# Mutating a nanobody against an anti-sigma factor antagonist

The target was an anti-sigma factor antagonist from Pseudomonadota.

Target sequence: MDIQLRDANGATIVAVAGKLDALTAADYEKAMKALFADGKTRCVVDFSELTYISSAGLRVLLAAAKQNKAAGGRTVFAGVKGNVLSVIEMTGFTSILSLHDTVDAALGAM

Starting nanobody, numbered sequentially along the chain: EVQLVESGGGLVQAGGSLRLSCVASGISLSDDIFAWYRQPPGNERDWVATILDDDTLFADSVKGRFTVSRDNAKNTLYLQMNSLEPEDTATYYCWDIDNNIWGQGTLVTVSS

Backbone model:
Amino acid sequence: MDIQLRDANGATIVAVAGKLDALTAADYEKAMKALFADGKTRCVVDFSELTYISSAGLRVLLAAAKQNKAAGGRTVFAGVKGNVLSVIEMTGFTSILSLHDTVDAALGAM
Amino acid sequence: EVQLVESGGGLVQAGGSLRLSCVASGISLSDDIFAWYRQPPGNERDWVATILDDDTLFADSVKGRFTVSRDNAKNTLYLQMNSLEPEDTATYYCWDIDNNIWGQGTLVTVSS
């Protein structure tokens, strides 16, 4: 799993590539907590290069989003597709996640 | 091997209650995310609820009437269904997302 950060329009774009599972969930959680500690609480998580998510991945994804919200921040998601989208839909996570087709659309919803 | 076995279905009158069980073997409930689905007669499976640690997500059609709980010592997930309506008639399934495994289902019939 690879995580790349960039700034755009006062938000931080977190581009995640590869798989978010039991082996990589801790890395995602650590990266997000570091952003929050640095005051970067307007986050667009770009999943356009994410190919797989497991239960462990969903747990840390939700936990980080909740932590950010509790701190007054906002987390939105972009580019969710394929198997990852199917998992998010089938688990009902579409009811609690802000999903957008593209990073530009997600930035507009901030 | 991973298995899920639902039970607790039956015939109940409208306004009544039932508690369904899903017993997992071959995995721990704390390792994966589990969901309840239901399939009304002649229809596709519909999402009902997902349990994730201390959080529970519900479909709008069952909010306020259904709750989910678990007993980790028994490796069992529960669906408590209250204020049942005829529209709740379905075969209820539990689902393990990581293994993509479904139970055999348990039939709930709500009579008017």
């Amino acid at each position: 799993m690879d995580i790349q950060l960039r700034d755009a329009n006062g938000a931080t774009i977190v581009a995640v590539a590869g798989k978010l599972d039991a082996l990589t969930a801790a890395d995602y959680e650590k990266a997000m907590k570091a952003l929050f500690a640095d005051g970067k609480t307007r986050c667009v998580v770009d999943f356009s290069e994410l190919t797989y998510i497991s239960s462990a991945g969903l747990r840390v994804l939700l936990a980080a989003a909740k932590q950010n919200k509790a701190a007054g921040g906002r987390t939105v998601f972009a580019g969710v597709k394929g198997n990852v989208l199917s998992v998010i839909e089938m688990t009902g996570f579409t009811s609690i996640l802000s999903l957008h087709d593209t990073v530009d659309a997600a930035l507009g919803a901030m | 091997e991973v298995q899920l076995v639902e039970s607790g279905g039956g015939l109940v009158q409208a306004g009544g209650s039932l508690r369904l069980s899903c017993v997992a073997s071959g995995i721990s409930l704390s390792d994966d995310i589990f969901a309840w689905y239901r399939q009304p007669p002649g229809n596709e499976r519909d999402w009902v609820a997902t349990i994730l640690d201390d959080d529970t997500l519900f479909a709008d059609s069952v909010k306020g009437r259904f709750t989910v709980s678990r007993d980790n010592a028994k490796n069992t997930l529960y669906l408590q269904m209250n204020s049942l309506e005829p529209e709740d008639t379905a075969t209820y399934y539990c689902w393990d997302i990581d293994n993509n495994i479904w139970g055999q289902g348990t039939l709930v019939t709500v009579s008017s």

All structures and binding outcomes described here were computed by a model, and none was measured.

Step 1. Mutating the binder's Trp95 to His and Ile97 to Glu was predicted to destabilize the complex greatly. In the parent, the starting nanobody, these CDR3 residues lay against nonpolar surface on the target: Trp95 on Met90, and Ile97 on Val87 and Thr91. The variant could not be placed reliably. A smaller, polar ring and a charged side chain were probably poor substitutes on such a surface, and the parent was kept.

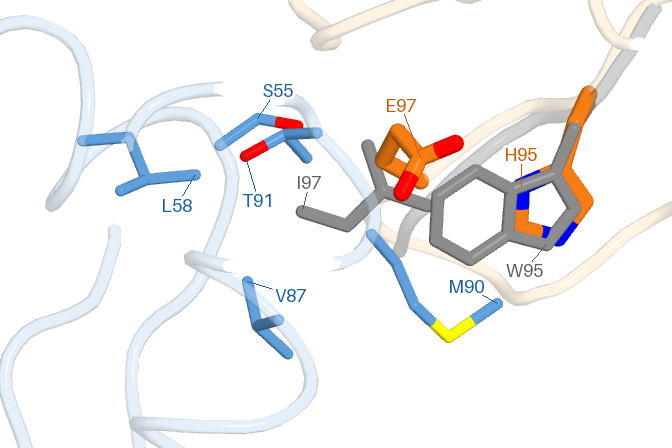
Ile97 to Glu and Trp95 to His, laid onto the parent's pose near target Val87, Met90 and Thr91, with old side chains gray, new ones orange and target residues blue. In every panel, a dashed line is a polar contact in that particular model; the text follows the consensus of the predictions, so the two can differ.

Step 2. The binder mutations Thr50 to Ala and Asp98 to Glu were predicted to be strongly deleterious. Thr50, in CDR2, had rested on target Thr91 and hydrogen-bonded to its backbone, while Asp98, in CDR3, had bonded to the side chain and backbone of target Ser55. Alanine lacks a hydroxyl, and glutamate holds its carboxylate farther out, so either could have disturbed a polar anchor. No dependable pose emerged, and neither mutation was retained.

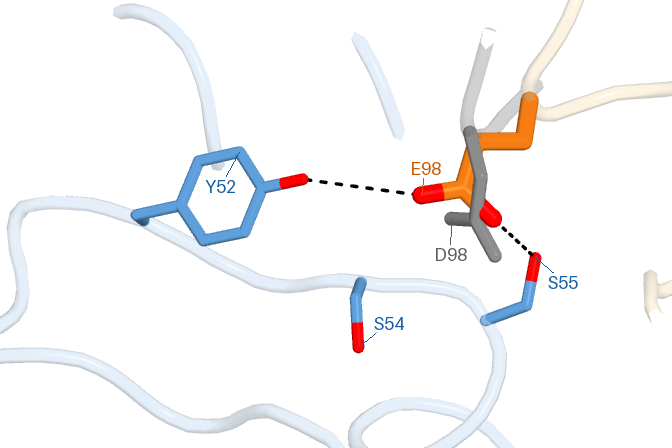
Asp98 to Glu, beside target Tyr52, Ser54 and Ser55.

Step 3. Changing the binder's Asp32 to Phe and Leu52 to Tyr was predicted to stabilize the complex. In CDR1, position 32 exchanged a backbone hydrogen bond with target Arg59 for packing against target Ser55. In CDR2, the tyrosine covered target Leu62 and Phe93, as the leucine had. The binder's Ile33 and Thr50 now also reached Phe93, and its framework Trp47 gained a hydrogen bond to the target's Thr91 backbone. The benefit may have come from this closer overall fit. The variant became the parent.

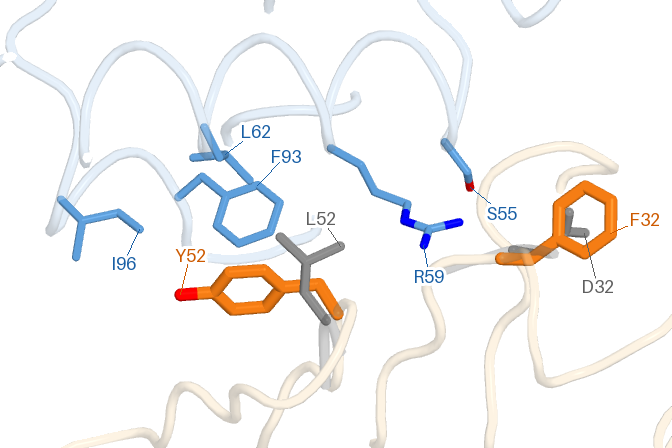
Leu52 to Tyr and Asp32 to Phe, with target Ser55, Arg59, Leu62 and Phe93.

Step 4. The binder mutations Phe32 to Gln and Ile97 to Leu were predicted to be beneficial. Gln32 only grazed target Ser55, where the phenyl ring had packed, and position 97 moved from target Ser55 and Thr91 to Ser54 and Val87. Elsewhere, binder Asp31 came against target Arg59 and binder Trp95 against target Thr91, while binder Asp98 lost touch with target Ser54. Glutamine may have suited a largely exposed position better than phenylalanine, but these mixed changes gave no clear explanation. Both mutations were carried forward.

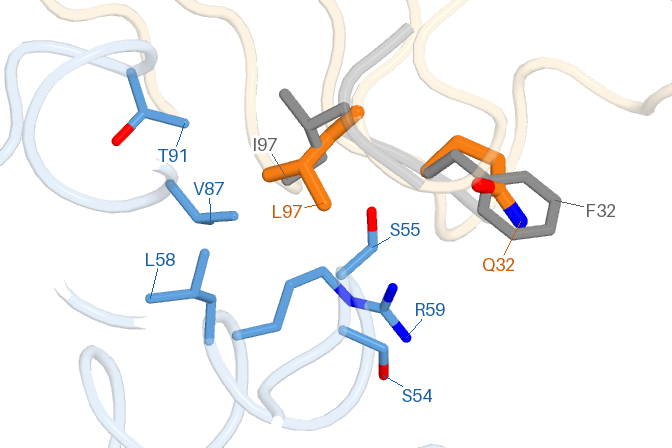
Ile97 to Leu and Phe32 to Gln, with target Ser54, Ser55, Val87 and Thr91.

Step 5. Together, the binder mutations Ile33 to Gly, Tyr52 to Val and Leu97 to Ile were predicted to stabilize the complex. Gly33, in CDR1, kept the backbone hydrogen bond to target Ser55 but gave up packing on target Ser55, Leu58, Arg59 and Phe93. Val52 touched target Arg59 instead of Leu62 and Phe93, and the restored Ile97 lay on target Thr91. Binder Asp55 gained contact with target Leu62, although binder Asp53 lost its salt bridge to target Arg59. With so much packing removed, the contacts did not account for the gain; smaller side chains perhaps let the loops settle more easily against the helices. This variant became the parent.

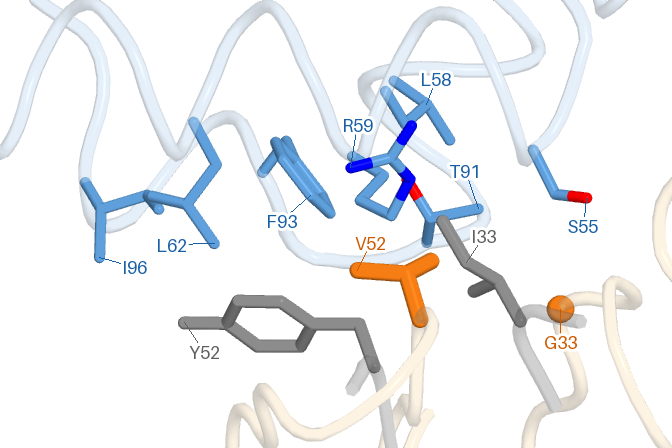
Ile33 to Gly and Tyr52 to Val, facing target Ser55, Leu58, Arg59, Leu62 and Phe93.

Step 6. Replacing the binder's Thr50 with His and Leu57 with Met was predicted to destabilize the complex severely. Leu57, in CDR2, had sat on the hydrophobic pair of target Phe93 and Ile96. The variant's position was too uncertain to read contacts from. Methionine preserves nonpolar character, so the likelier problem was an imidazole ring where a small hydroxyl-bearing residue had met the target's Thr91 backbone. The parent was unchanged.

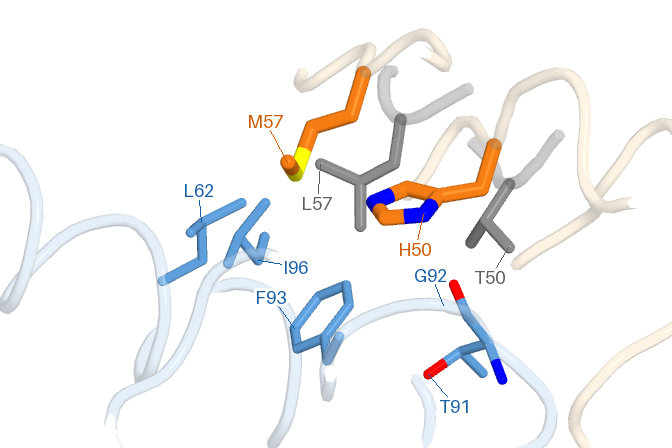
Leu57 to Met and Thr50 to His, near target Thr91, Gly92, Phe93 and Ile96.

Step 7. Mutating the binder's Asp53 to Glu and Asp55 to Asn, both in CDR2, was predicted to be neutral. Glu53 stayed against target Arg59 and added a salt bridge to it. Asn55 remained on target Leu62, but its link to target Lys66 changed from a salt bridge to a hydrogen bond. The gain and loss may have cancelled, or these long, flexible basic residues may have been indifferent to the exact partner. The parent was kept.

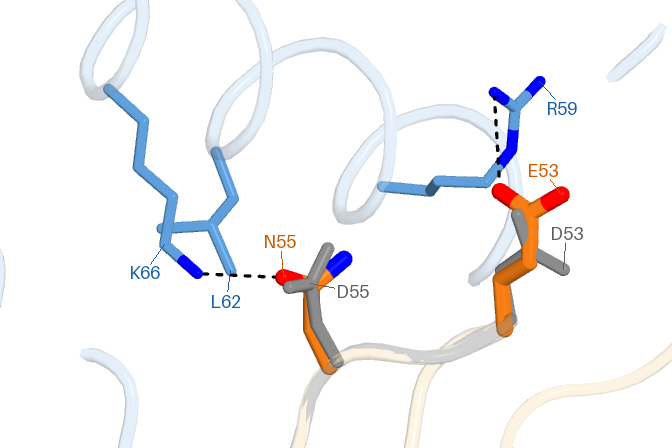
Asp55 to Asn and Asp53 to Glu, with target Arg59, Leu62 and Lys66.

Step 8. The binder mutations Asp53 to Tyr and Leu57 to Thr were predicted to be deleterious. Tyr53 still lay against target Arg59, though without a complementary charge. The shorter, more polar Thr57 touched target Ile96 but no longer reached Phe93. Poorer coverage of that hydrophobic patch was a plausible cause, although the tyrosine could have contributed. Both were discarded.

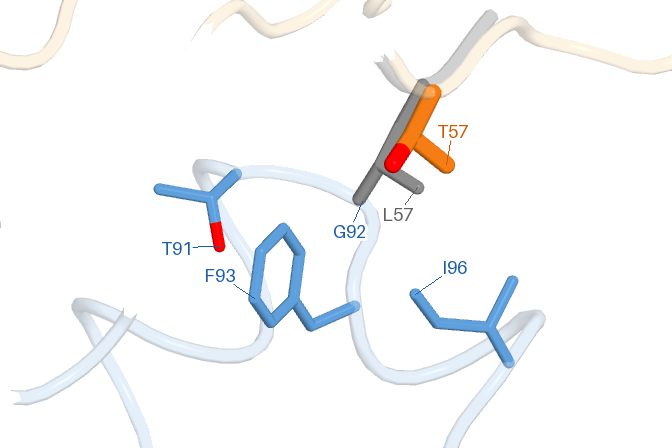
Leu57 to Thr, near target Phe93 and Ile96.

Step 9. Changing the binder's Leu57 to Phe and Asp98 to Glu was predicted to be highly deleterious. Phe57 kept target Phe93 and Ile96 and extended to Leu62, which binder Asp55 ceased to touch. Glu98 preserved the hydrogen bonds to target Ser55 and the contact with Ser54, but no longer packed on Ser55. Binder Tyr37 and Trp102 even gained packing on target Met90. Little here explained so large a penalty, though the longer acid may have fitted with strain. The parent stayed in place.

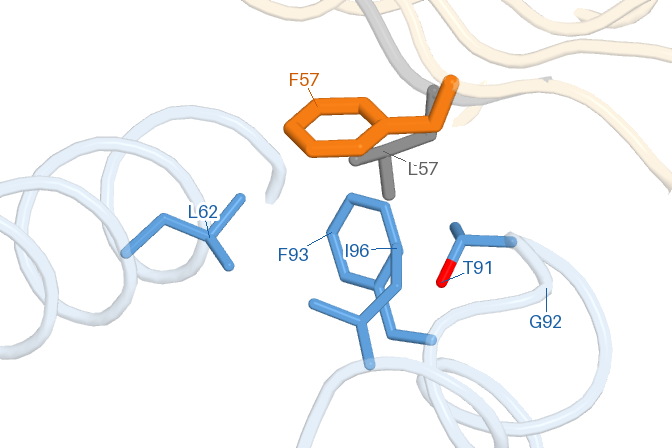
Leu57 to Phe, with target Leu62, Phe93 and Ile96.

Step 10. The binder mutations Gly33 to Tyr and Thr50 to Ile were predicted to destabilize the complex sharply, and the model found no convincing arrangement. Gly33 had approached target Ser55 through its backbone. That position had earlier accommodated isoleucine, but a tyrosine ring may have been too large. Ile50 kept threonine's branched shape while losing the hydroxyl that could bond to the target's Thr91 backbone. Neither was carried forward.

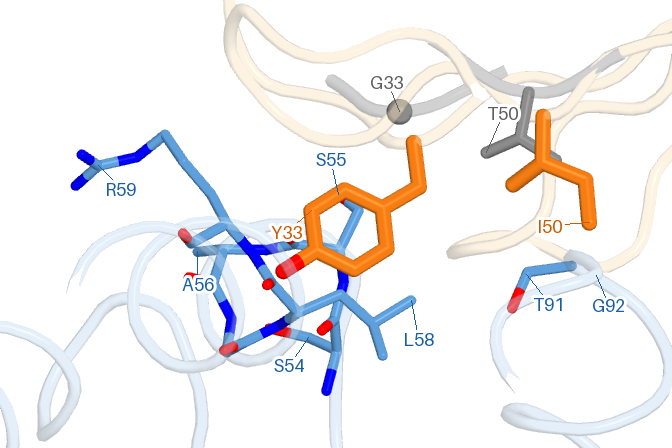
Thr50 to Ile and Gly33 to Tyr, laid onto the parent's pose near target Ser55, Leu58, Arg59 and Thr91.

Step 11. Mutating the binder's Val52 to Ile and Leu57 to Phe was predicted to destabilize the complex. Ile52 added target Leu58 and Phe93 to its contact with Arg59, and Phe57 again spread onto target Leu62. However, binder Asp55 lost both Leu62 and its salt bridge to target Lys66, and binder Trp95 left target Thr91. The added bulk appeared to displace existing interactions, and the parent was retained. The milder penalty than in step 9, which shared Phe57, suggested that Glu98 had been costly there.

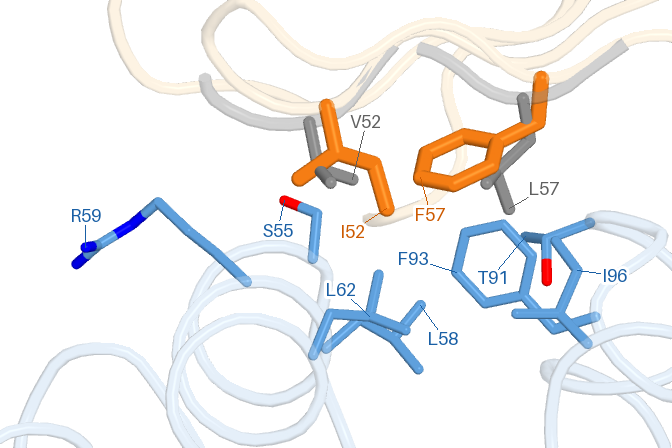
Val52 to Ile and Leu57 to Phe, with target Leu58, Arg59, Leu62, Phe93 and Ile96.

Step 12. The binder mutations Leu57 to Val and Asp98 to Thr were predicted to be strongly deleterious. Like threonine before it, Val57 reached target Ile96 but fell short of Phe93. Thr98 still hydrogen-bonded to target Ser55 and touched Ser54, but lost the packing on Ser55 and carried no charge. Since Thr57 had accompanied a smaller penalty, the result suggested that hydrogen bonding alone could not replace aspartate at position 98. The parent was kept.

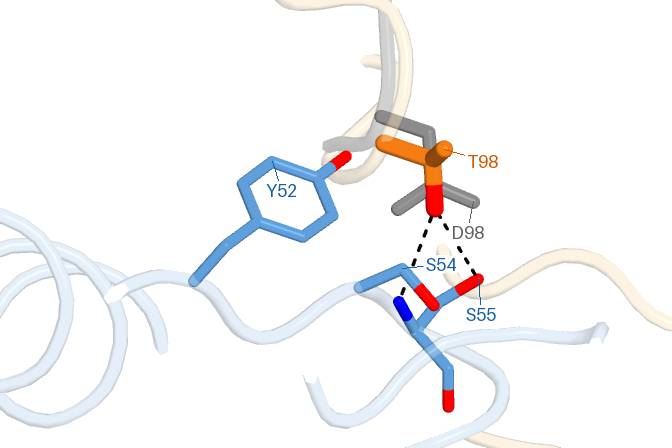
Asp98 to Thr, beside target Tyr52, Ser54 and Ser55.

Step 13. Changing the binder's Ser30 to Glu and Ile97 to Val was predicted to be neutral. Position 30, in CDR1, made no lasting contact with the target in either form. Val97 rested on target Thr91 just as isoleucine had, so a smaller branched, nonpolar residue apparently sufficed. The variant did not replace the parent.

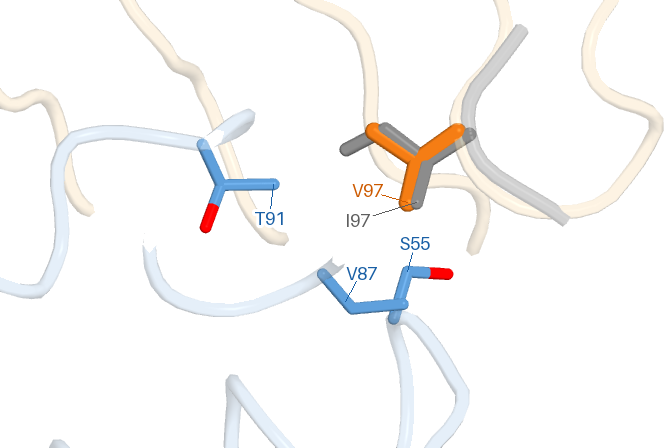
Ile97 to Val, near target Ser55, Val87 and Thr91.

Step 14. Replacing the binder's Thr50 with Tyr and Leu57 with Met was predicted to destabilize the complex greatly. As in step 6, no trustworthy pose was obtained. Tyrosine has a hydroxyl, but at the end of a large ring, probably too far out to reproduce threonine's bond to the target's Thr91 backbone. Met57 was present in both steps, so its share remained unresolved. The parent was unchanged.

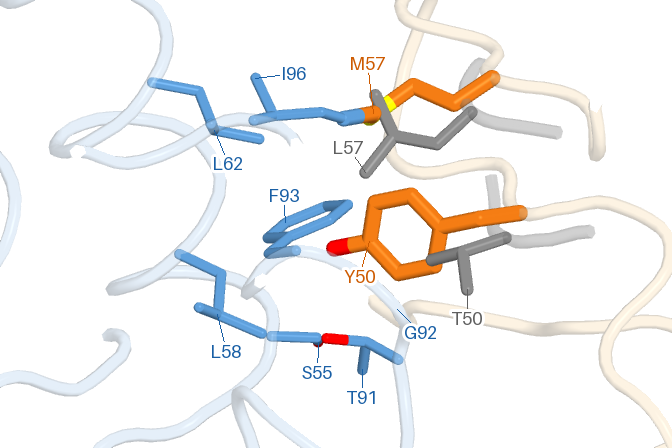
Leu57 to Met and Thr50 to Tyr, near target Leu62, Thr91, Phe93 and Ile96.

Step 15. The binder mutations Leu57 to Trp and Trp95 to Gln were predicted to be severely deleterious. Trp57 lay on target Arg59, Leu62 and Phe93, abandoning Ile96, while Gln95 only brushed target Met90 and left Thr91. The nanobody shifted: its Tyr37 gained contacts with target Glu89 and Met90, but its Asp55 lost target Leu62 and Lys66. Adding a large ring at one site and removing it from another probably unseated the binder. Both mutations were dropped.

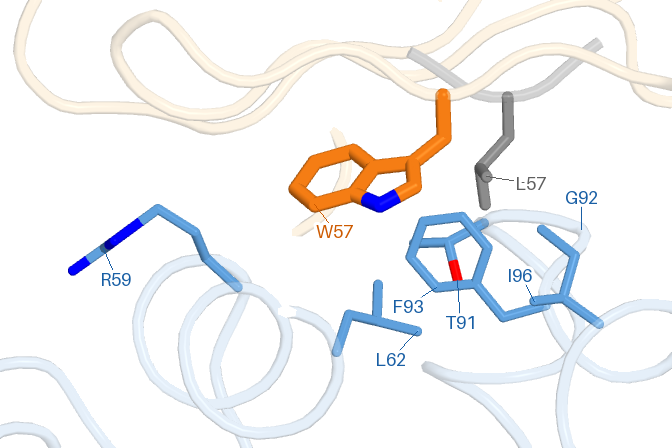
Leu57 to Trp, with target Arg59, Leu62, Phe93 and Ile96.

Step 16. Mutating the binder's Asp53 to Gln and Leu57 to Ile was predicted to leave the stability of the complex essentially unchanged. Gln53 stayed against target Arg59 and hydrogen-bonded to it, suggesting that a negative charge was dispensable there. Ile57 covered both target Phe93 and Ile96, as expected of a side chain matching leucine in size and hydrophobicity. The parent was retained.

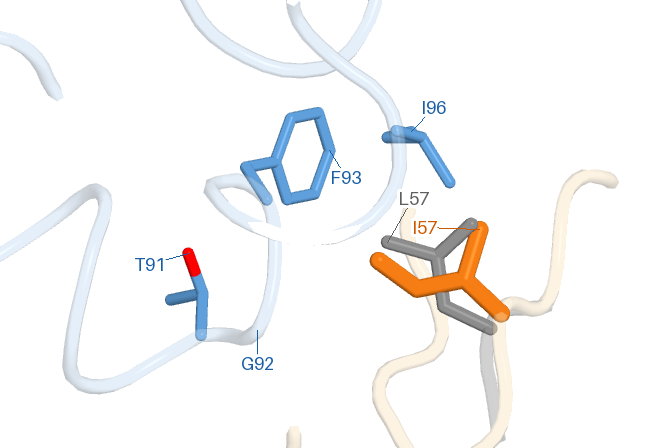
Leu57 to Ile, with target Phe93 and Ile96.

Step 17. The binder mutations Thr50 to Ala and Asp55 to Ser were predicted to destabilize the complex substantially, by a large margin. Ala50 lost the hydrogen bond to target Thr91 and scarcely met that residue. Ser55 of the binder, short and uncharged, made only glancing contact with target Leu62 and Lys66. Binder Val52 picked up target Leu58 and Phe93, while binder Trp95 lost Thr91. The new packing apparently could not offset the missing polar interactions, and the parent was kept.

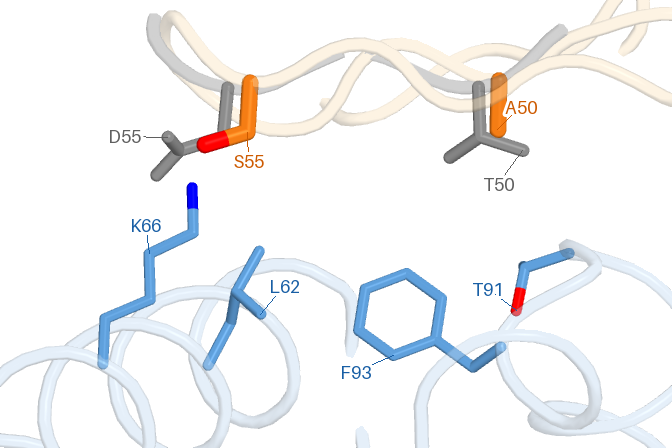
Asp55 to Ser and Thr50 to Ala, with target Leu62, Lys66, Thr91 and Phe93.

The best design was the variant from step 5, which differed from the start by Asp32 to Gln, Ile33 to Gly and Leu52 to Val. It was predicted to form a far more stable complex than the starting nanobody, and its interface was modelled with confidence.

Final sequence: EVQLVESGGGLVQAGGSLRLSCVASGISLSDQGFAWYRQPPGNERDWVATIVDDDTLFADSVKGRFTVSRDNAKNTLYLQMNSLEPEDTATYYCWDIDNNIWGQGTLVTVSS

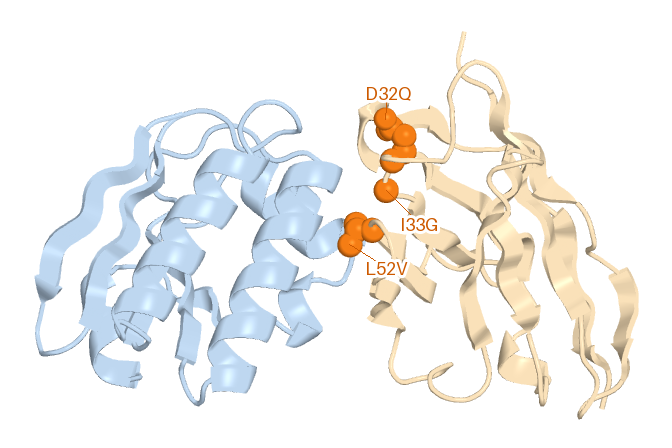
The whole final complex, with the target pale blue, the binder pale orange and the side chains that differ from the start as orange spheres.

Because mutations always came in groups, the preferences at single positions were inferred from recurring patterns. The predictions favored a binder anchored at two sites on the target. At Met90 and Thr91, the target's backbone took hydrogen bonds from binder Tyr37, Trp47 and Thr50, while Trp95 and a branched nonpolar residue at 97, Ile or Val, supplied packing. At target Ser54 and Ser55, the preferred partners were the short carboxylate of Asp98 and the backbone of Gly33. Every variant that replaced Thr50, Trp95 or Asp98 was predicted to be strongly deleterious.

On the target's Phe93 and Ile96, the predictions favored Leu or Ile at binder position 57, long enough to cover both without crowding the neighbors. The basic edge at target Arg59 and Lys66 was more permissive, accepting acids or amides at binder positions 53 and 55, with a compact Val52 alongside. They disfavored aromatic or shortened side chains at 57, a large ring at 33, a charge at 97, serine at 55, and extra packing gained at the expense of established polar contacts.